The target is a beta-glucosidase from Flavobacteriaceae.

Target sequence: MSYTDYQYSNLKIKSKIDINDERFSVSLKVKNIGDMDGTEIVQLYMSPIDKASTQKPIQLKGFERVELKTGEEKILTFNVSPEQFVQYKNNKWIVESGKYQLKIGASSTDIRLEGVIELKGKDVILENGRDVFFTMNKTK

Starting nanobody, numbered sequentially along the chain: EVQLVESGGGLVQTGDSLRLSCAASGSTSSIVLSAWFRQAPGKQRELVARVWSSGSTDYADFAKVRFTISRDTAKQTVYLQMSSLRPEDTAVYYCAVIRRFTVYWGQGTQVTVSS

This is the structural model for those sequences.
């Protein structure tokens, strides 16, 4: 088997994000510390910390493919939208403010970096998120 | 703006299969989630299945074994493959997508399962 090893480090995120922001960045460094050139699929997971969730306990939110020669390192950046935290509860689509656990790893069971972000602001109920009657797919 | 058109519904017998389709058009970039819901007569609308932009899926308990959600990004179409249908699956099935903090809904397709 000629698998190689990767080191994840230098997680950079803002600790507080406006819940209405279109996107925010999560970055980290990945280094090939093994003896073989290779490709790593770096995965980003997120879950709420202090709230009941209707999503899985750990939910894949993004991934990036990186090719690294032995000894090489690169900076990876994930662009994430707060609306990716949306849940369907009480017959509405809602993005809840509060703290979320961020996890980065090679798989859901191989987590290498962890962090916490806070979505600041009031909870956001999505437009048309509670309308049970859908008249004619109207657009604005 | 996103327009959604559902198709594939109909009258079938207990045990049959159906595949529902939801074709999306318009401004379809940046969709974070696509989902199927259903609403039976006299009941509240309920989530059946959803697929995130990452490709990850979630299912309601009643759907986990019998239904599969999938996505064809080239066609901008989301599918719901339903198998082993039962009379209690009778409902109007709605497609939904989320883009830029807005939920877009289709007009629905009727599925009726006779005993």
């Amino acid at each position: 088997m000629s698998y190689t090893d990767y080191q994840y480090s230098n997680l950079k995120i803002k600790s507080k994000i406006d819940i209405n922001d279109e996107r925010f960045s999560v970055s980290l460094k990945v280094k090939n510390i093994g003896d073989m050139d290779g490709t790593e699929i770096v995965q980003l997971y997120m879950s709420p910390i202090d709230k009941a969730s209707t999503q899985k306990p750990i939910q894949l939110k993004g991934f990036e493919r990186v090719e690294l020669k032995t000894g090489e390192e690169k900076i990876l950046t994930f662009n994430v939208s707060p609306e990716q935290f949306v849940q369907y509860k009480n017959n509405k689509w809602i993005v809840e403010s509060g703290k979320y656990q961020l996890k980065i790893g090679a798989s859901s069971t191989d987590i290498r970096l962890e962090g916490v972000i806070e979505l600041k602001g009031k909870d956001v109920i999505l437009e048309n998120g509670r309308d049970v009657f859908f008249t004619m797919n109207k657009t604005k | 703006e996103v327009q959604l058109v559902e198709s594939g519904g109909g009258l079938v017998q207990t045990g049959d299969s159906l595949r529902l389709s939801c074709a999306a058009s318009g401004s379809t970039s940046s969709i974070v989630l696509s989902a199927w819901f259903r609403q039976a007569p006299g009941k509240q609308r309920e989530l059946v299945a959803r697929v995130w932009s990452s490709g990850s899926t979630d299912y309601a308990d009643f759907a986990k074994v019998r239904f599969t959600i999938s996505r064809d990004t080239a066609k901008q179409t989301v599918y719901l493959q339903m198998s082993s249908l039962r009379p209690e699956d009778t409902a109007v099935y709605y497609c939904a997508v989320i883009r830029r903090f807005t939920v877009y809904w289709g007009q629905g397709t009727q599925v009726t399962v006779s005993s």

All structures and binding changes reported here are computational predictions, not experimental observations.

Once V103L is introduced, the binder is predicted to hold the target more loosely than the starting design, which remains the baseline. In CDR3, V103 rests against the target's W93, L126, N128 and G129. Leucine keeps the backbone hydrogen bond to target E127, but of the packing only W93 survives. Moving the side chain's branch point outward probably spoils the fit.

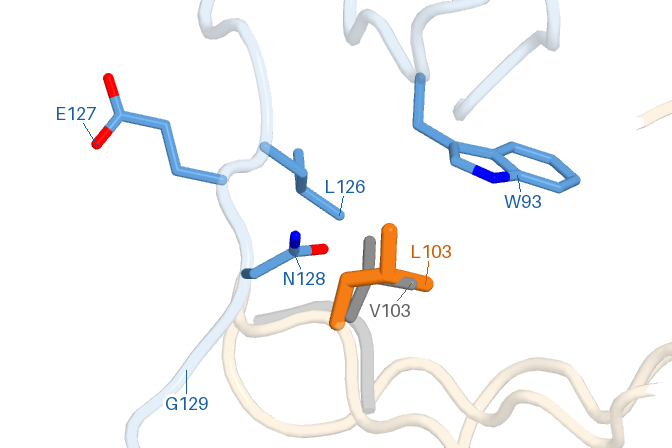
V103L with target W93, L126, E127, N128 and G129; the old side chain is gray, the new one orange and the target's residues blue. Here and below, any dashes link polar atoms that lie close in one sampled model; a bond that most other predictions lack is treated as absent in the text.

The next mutant carries D58N, is a tighter predicted binder, and becomes the baseline. In CDR2, D58 lies against target K56, whereas N58 hydrogen-bonds to target Q59, which the binder's W52 no longer packs against. Unlike a carboxylate, an amide can both donate and accept hydrogen bonds, which may suit the glutamine well enough to outweigh leaving the lysine.

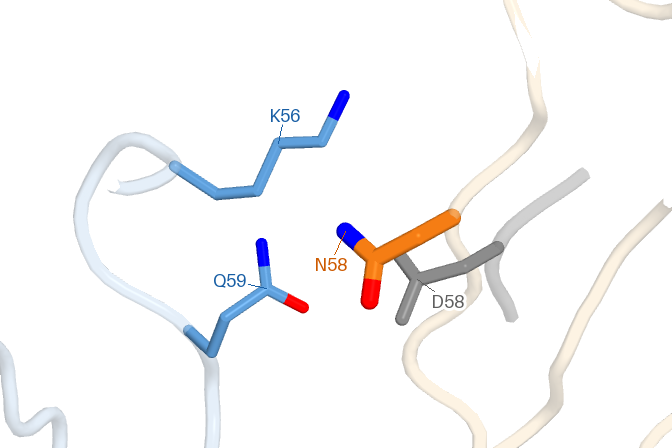
D58N with target K56 and Q59.

Taken alone, L33I is expected to bind less tightly than the baseline and is dropped. L33, in CDR1, packs against target W93; isoleucine loses that contact and only grazes target V86. The binder's A35 now meets W93, apparently without making up the loss. Both side chains are equally large and nonpolar, so shape is the likely cause.

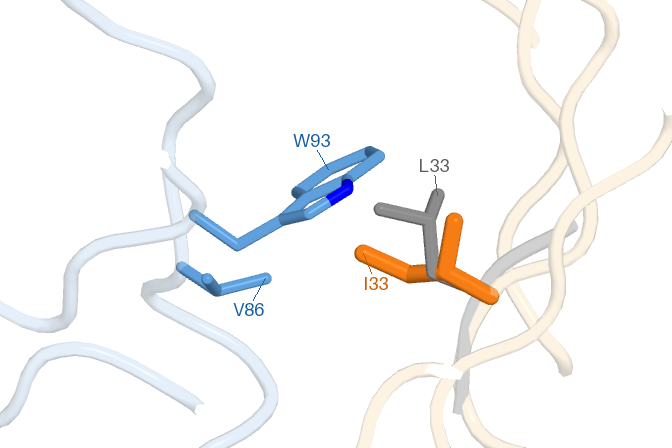
L33I with target V86 and W93.

With F101V/T102Y in CDR3, predicted affinity falls, and the pair is discarded. F101 lies against the target's P82, E83 and L126 and makes a backbone hydrogen bond to E83. The mutant docks differently, with V101 against target R130 instead. Y102 finds no stable partner, where threonine had lightly brushed target residues 126–129. Losing an aromatic anchor could explain the new pose, but the two mutations are not separated.

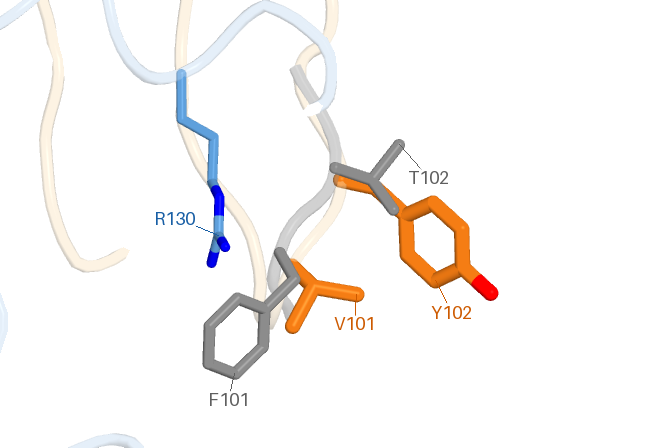
F101V/T102Y with target R130, the old binder superposed on the new pose.

Once W52Q/F101W is introduced, the binder is predicted to grip more tightly, and both mutations enter the baseline. In CDR2, W52 packs on target Q84 and V86, while Q52 instead hydrogen-bonds to target Q59 and K61. In CDR3, W101 retains the contacts with target P82 and E83 and trades L126 for V95 and V124. Elsewhere, binder A35 meets target W93, binder I98 meets target E83, and binder R50 hydrogen-bonds to the backbone of target V86. An amide plausibly suits the polar patch and a larger ring the nonpolar one, though neither can be credited individually.

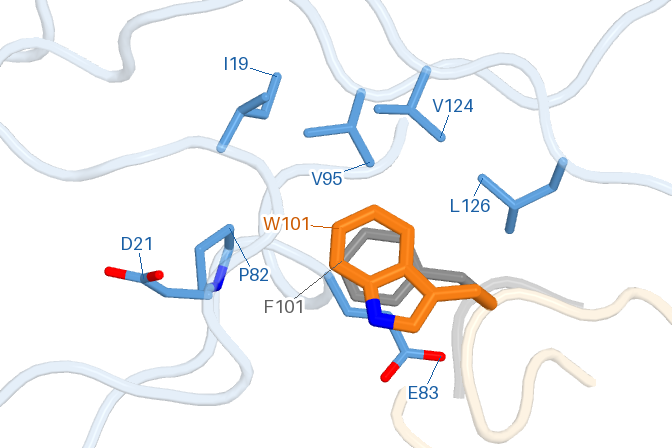
F101W with target residues including P82, E83, V95, V124 and L126.

The S54G/I98P mutant is a much looser predicted binder and is not kept. In CDR2, S54 packs on target L60 and K61 and hydrogen-bonds to the L60 backbone; glycine, with no side chain, hardly reaches L60. In CDR3, I98 contacts the target's E83, V86, W93 and L126, of which proline keeps only V86 and W93. The pose shifts, and although binder S53 takes over the bond to L60, hydrogen bonds from binder Q44 and R50 disappear. Both substitutions alter backbone flexibility as well as packing, so either could be responsible.

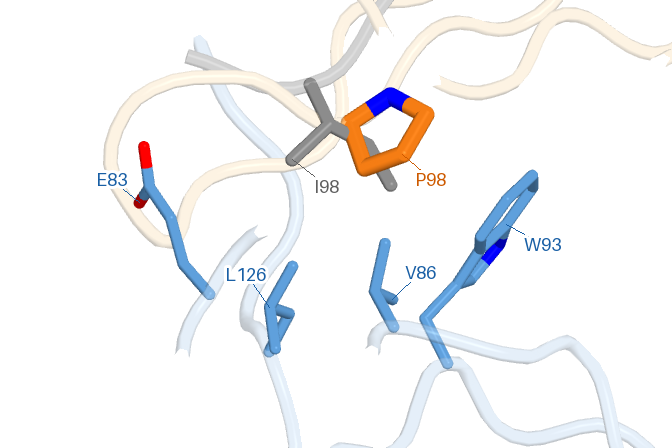
I98P with target E83, V86, W93 and L126.

Taken together, I98Y/W101Y is expected to bind far less tightly, leaving the baseline unchanged. Both CDR3 positions sit in largely nonpolar surroundings, I98 by target V86, W93 and L126, and W101 by target P82, V95 and V124. The mutant cannot be placed reliably, so its contacts are unknown. Crowding at 98 or a poorly accommodated hydroxyl at either site is conceivable.

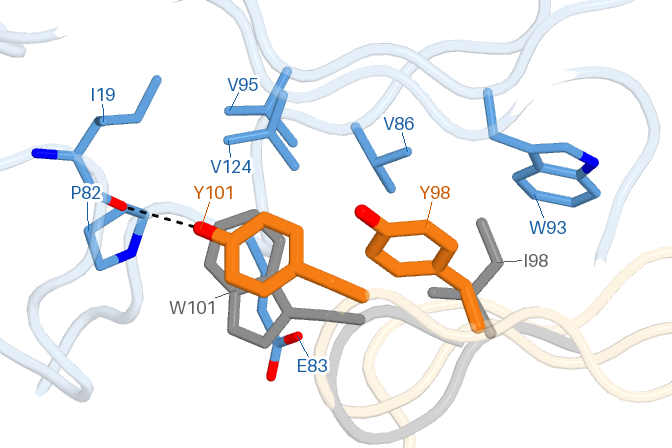
I98Y/W101Y with target residues including P82, E83, V86, W93, V95 and V124.

With S53R/V103I, predicted affinity holds roughly steady, and the pair is not retained. Position 53, in CDR2, only skims the target: Q84 as serine, S81 and Q84 as arginine. In CDR3, I103 preserves valine's packing on target W93 and L126 and its backbone hydrogen bonds to E127 and G129, and adds packing on E127. Contacts elsewhere are both gained and lost. Isoleucine branches at the beta carbon, as valine does, which may be why it keeps L126 where leucine does not.

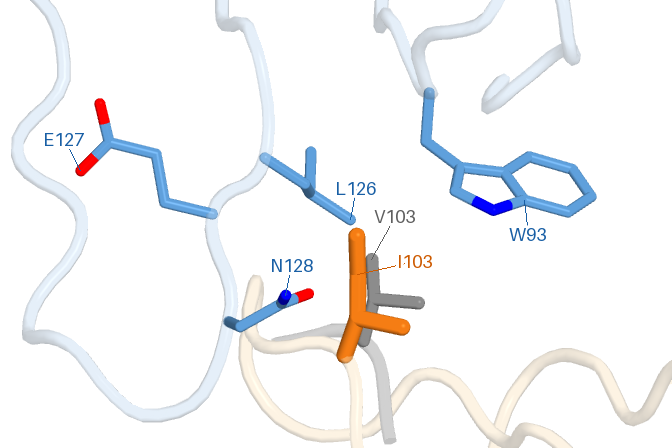
V103I with target W93, L126, E127 and N128.

Once A35V/Y104I is introduced, the modelled binding loosens, so neither mutation is kept. Position 35, in CDR1, touches target W93 as either alanine or valine. In CDR3, Y104 rests on target G129, whereas isoleucine makes no persistent contact. The hydrogen bond from framework Q44 to target N91 also goes. Loss of the flat ring against the glycine may matter, though crowding by V35 is not excluded.

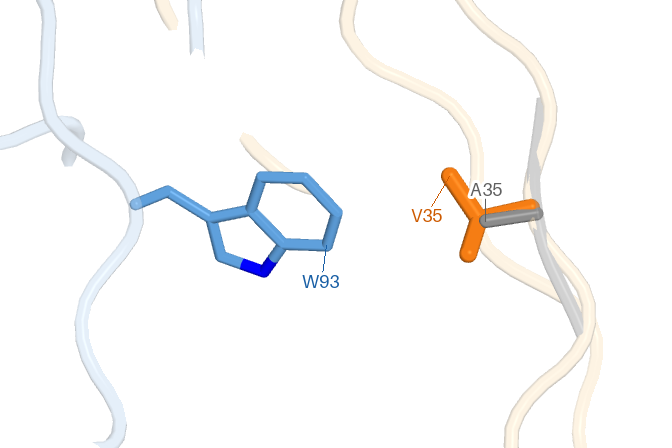
A35V with target W93.

The R100S mutant is predicted to bind about as tightly as the baseline, which stays in place. This CDR3 residue hydrogen-bonds to target E83 through its backbone, and serine does so just as arginine does. The salt bridge from R100 to target E22 in the starting design is absent from the current baseline, so the side chain appears to contribute little here.

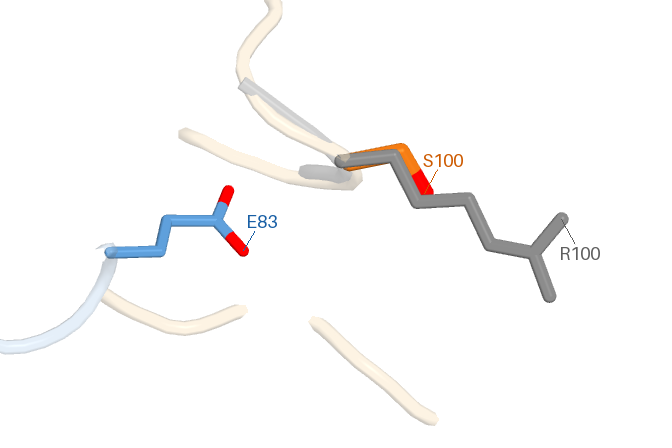
R100S with target E83.

Taken alone, I98L is expected to bind far less tightly than the baseline and is rejected. Leucine at this CDR3 position keeps target V86 and L126 but loses E83 and W93, and binder Y104 comes away from target G129. So large a penalty for an isomer suggests that the site selects for isoleucine's exact shape, beyond its hydrophobicity.

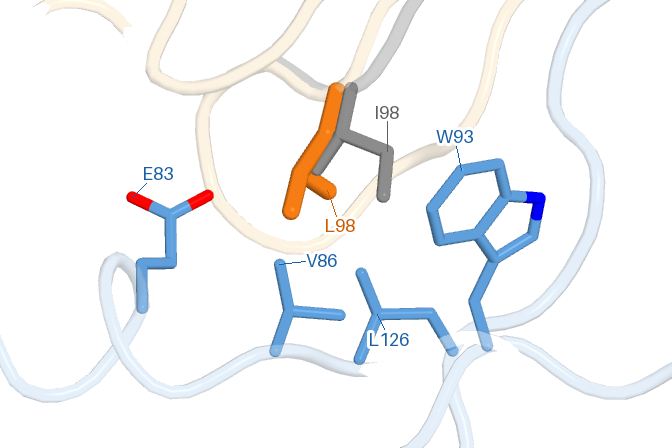
I98L with target E83, V86, W93 and L126.

With I98H, predicted affinity falls sharply, and isoleucine stays. No dependable pose emerges, so there are no new contacts to compare. A flat, polar imidazole is probably a poor substitute for a branched hydrocarbon among the target's V86, W93 and L126, consistent with the other replacements at this position.

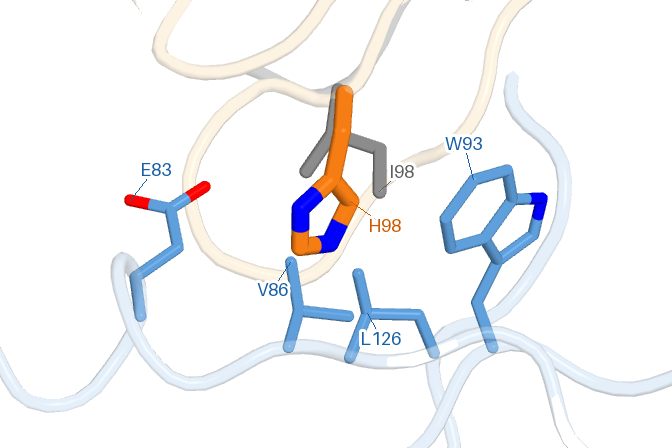
I98H with target E83, V86, W93 and L126, the mutant superposed on the earlier design's pose.

Once R50Q/T102K is introduced, the binder is predicted to bind more tightly, and this mutant becomes the baseline. In CDR2, R50 gives up its hydrogen bond to the backbone of target V86, and Q50 only brushes target Q55 and W93. In CDR3, K102 settles against target G129, where threonine made only glancing contacts. Binder Q44 loses its bond to target N91. These contacts do not readily explain the gain. Shifting positive charge away from the target's K56 and K61 and toward its E127 might help, but no new salt bridge is seen.

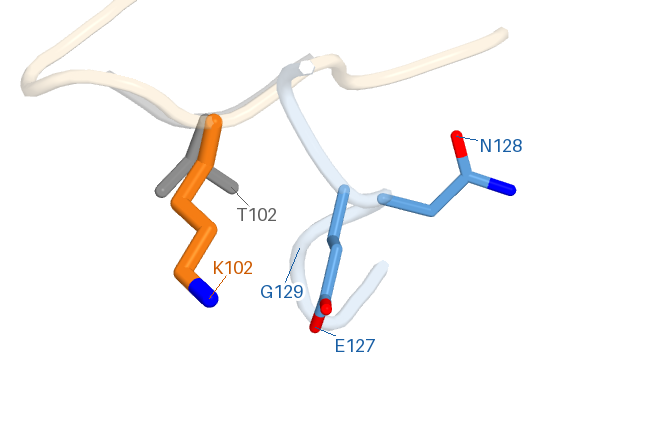
T102K with target E127, N128 and G129.

The S54D/V103A mutant is a looser predicted binder and is set aside. In CDR2, aspartate loses serine's hydrogen bond to the backbone of target L60, perhaps because a carboxylate cannot donate one, and merely skirts L60, K61 and G62. In CDR3, A103 keeps the backbone bonds and target W93 but falls short of L126. Binder K102 gains a salt bridge to target E127, while framework W105 trades its hydrogen bond to target N128 for packing on Y88 and W93. These gains apparently do not compensate, and either mutation may carry the cost.

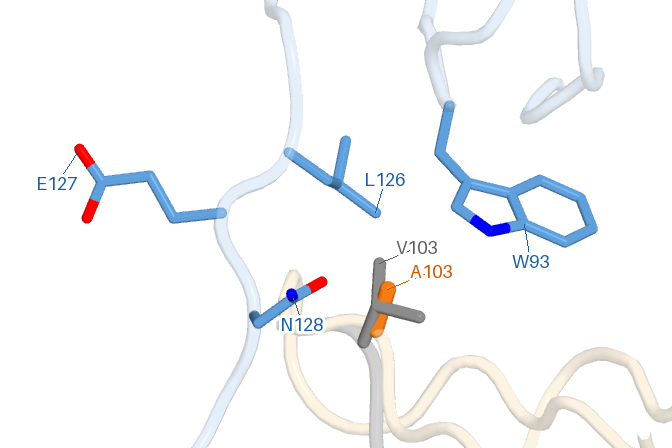
V103A with target W93, L126, E127 and N128.

Taken alone, V32H is expected to bind less tightly than the baseline and is not carried forward. Both valine and histidine at this CDR1 position pack against target E83 and Q84, and the mutant even gains the salt bridge between binder K102 and target E127. The contacts therefore leave the loss unexplained, although burying a larger, polar ring may be costly.

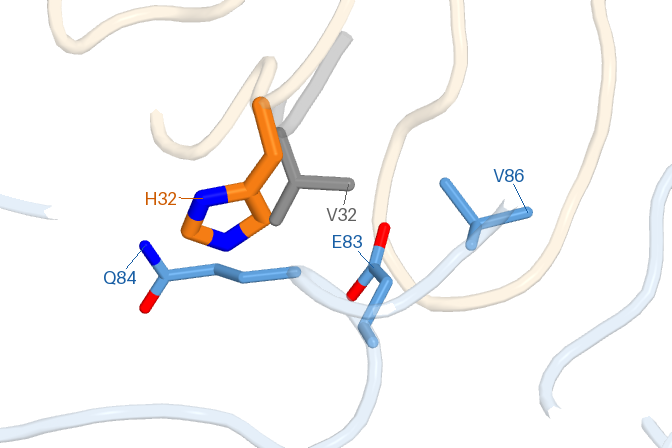
V32H with target E83, Q84 and V86.

With Q52S/W101F, predicted affinity falls, and the baseline stands. In CDR2, the shorter serine loses glutamine's hydrogen bonds to target Q59 and K61 and only grazes L60. In CDR3, F101 keeps target P82, E83 and V124 but exchanges V95 for L126. Binder Q44 regains its bond to target N91. The result fits a preference for the longer amide and the larger ring, again without distinguishing between them.

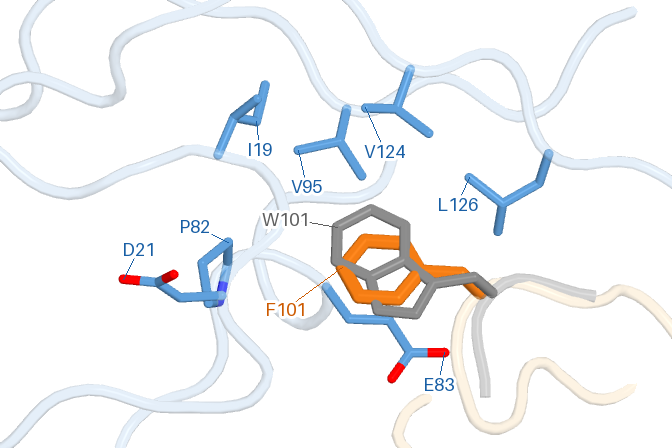
W101F with target residues including P82, E83, V95, V124 and L126.

The best design overall carries R50Q/W52Q/D58N/F101W/T102K. It has a confidently modelled interface and is predicted to bind far more tightly than the starting nanobody.

Final sequence: EVQLVESGGGLVQTGDSLRLSCAASGSTSSIVLSAWFRQAPGKQRELVAQVQSSGSTNYADFAKVRFTISRDTAKQTVYLQMSSLRPEDTAVYYCAVIRRWKVYWGQGTQVTVSS

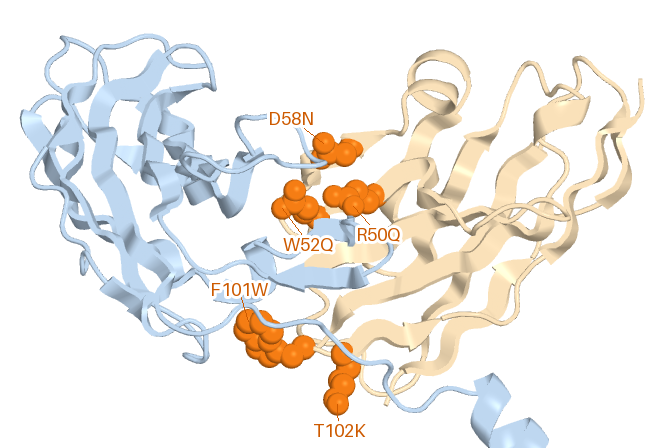
The final complex, with the target in pale blue, the binder in pale orange and side chains that differ from the start as orange spheres.

Against this target, the predictions favor closely fitted nonpolar side chains around the target's V86, W93 and L126. Binder position 98 is the most demanding and prefers isoleucine: leucine and histidine each carry a large predicted penalty, as do the pairs containing proline or tyrosine. Position 103 favors a beta-branched residue that reaches target L126 while its backbone pairs with E127 and G129. Leucine is preferred to isoleucine at 33, and valine to histidine at 32. Tryptophan at 101, against the target's P82, V95 and V124, is favored along with glutamine at 52, although neither is tested alone.

Near the target's Q55, Q59, L60 and K61, the predictions favor neutral polar side chains in CDR2: Q52, S54 and N58, with Q50 accompanied by K102 in CDR3. Binder positions 53 and 100 appear tolerant. The changes to avoid are those that shorten or reshape the nonpolar anchors or remove the CDR2 hydrogen bonds; an added salt bridge elsewhere does not offset such losses in these models.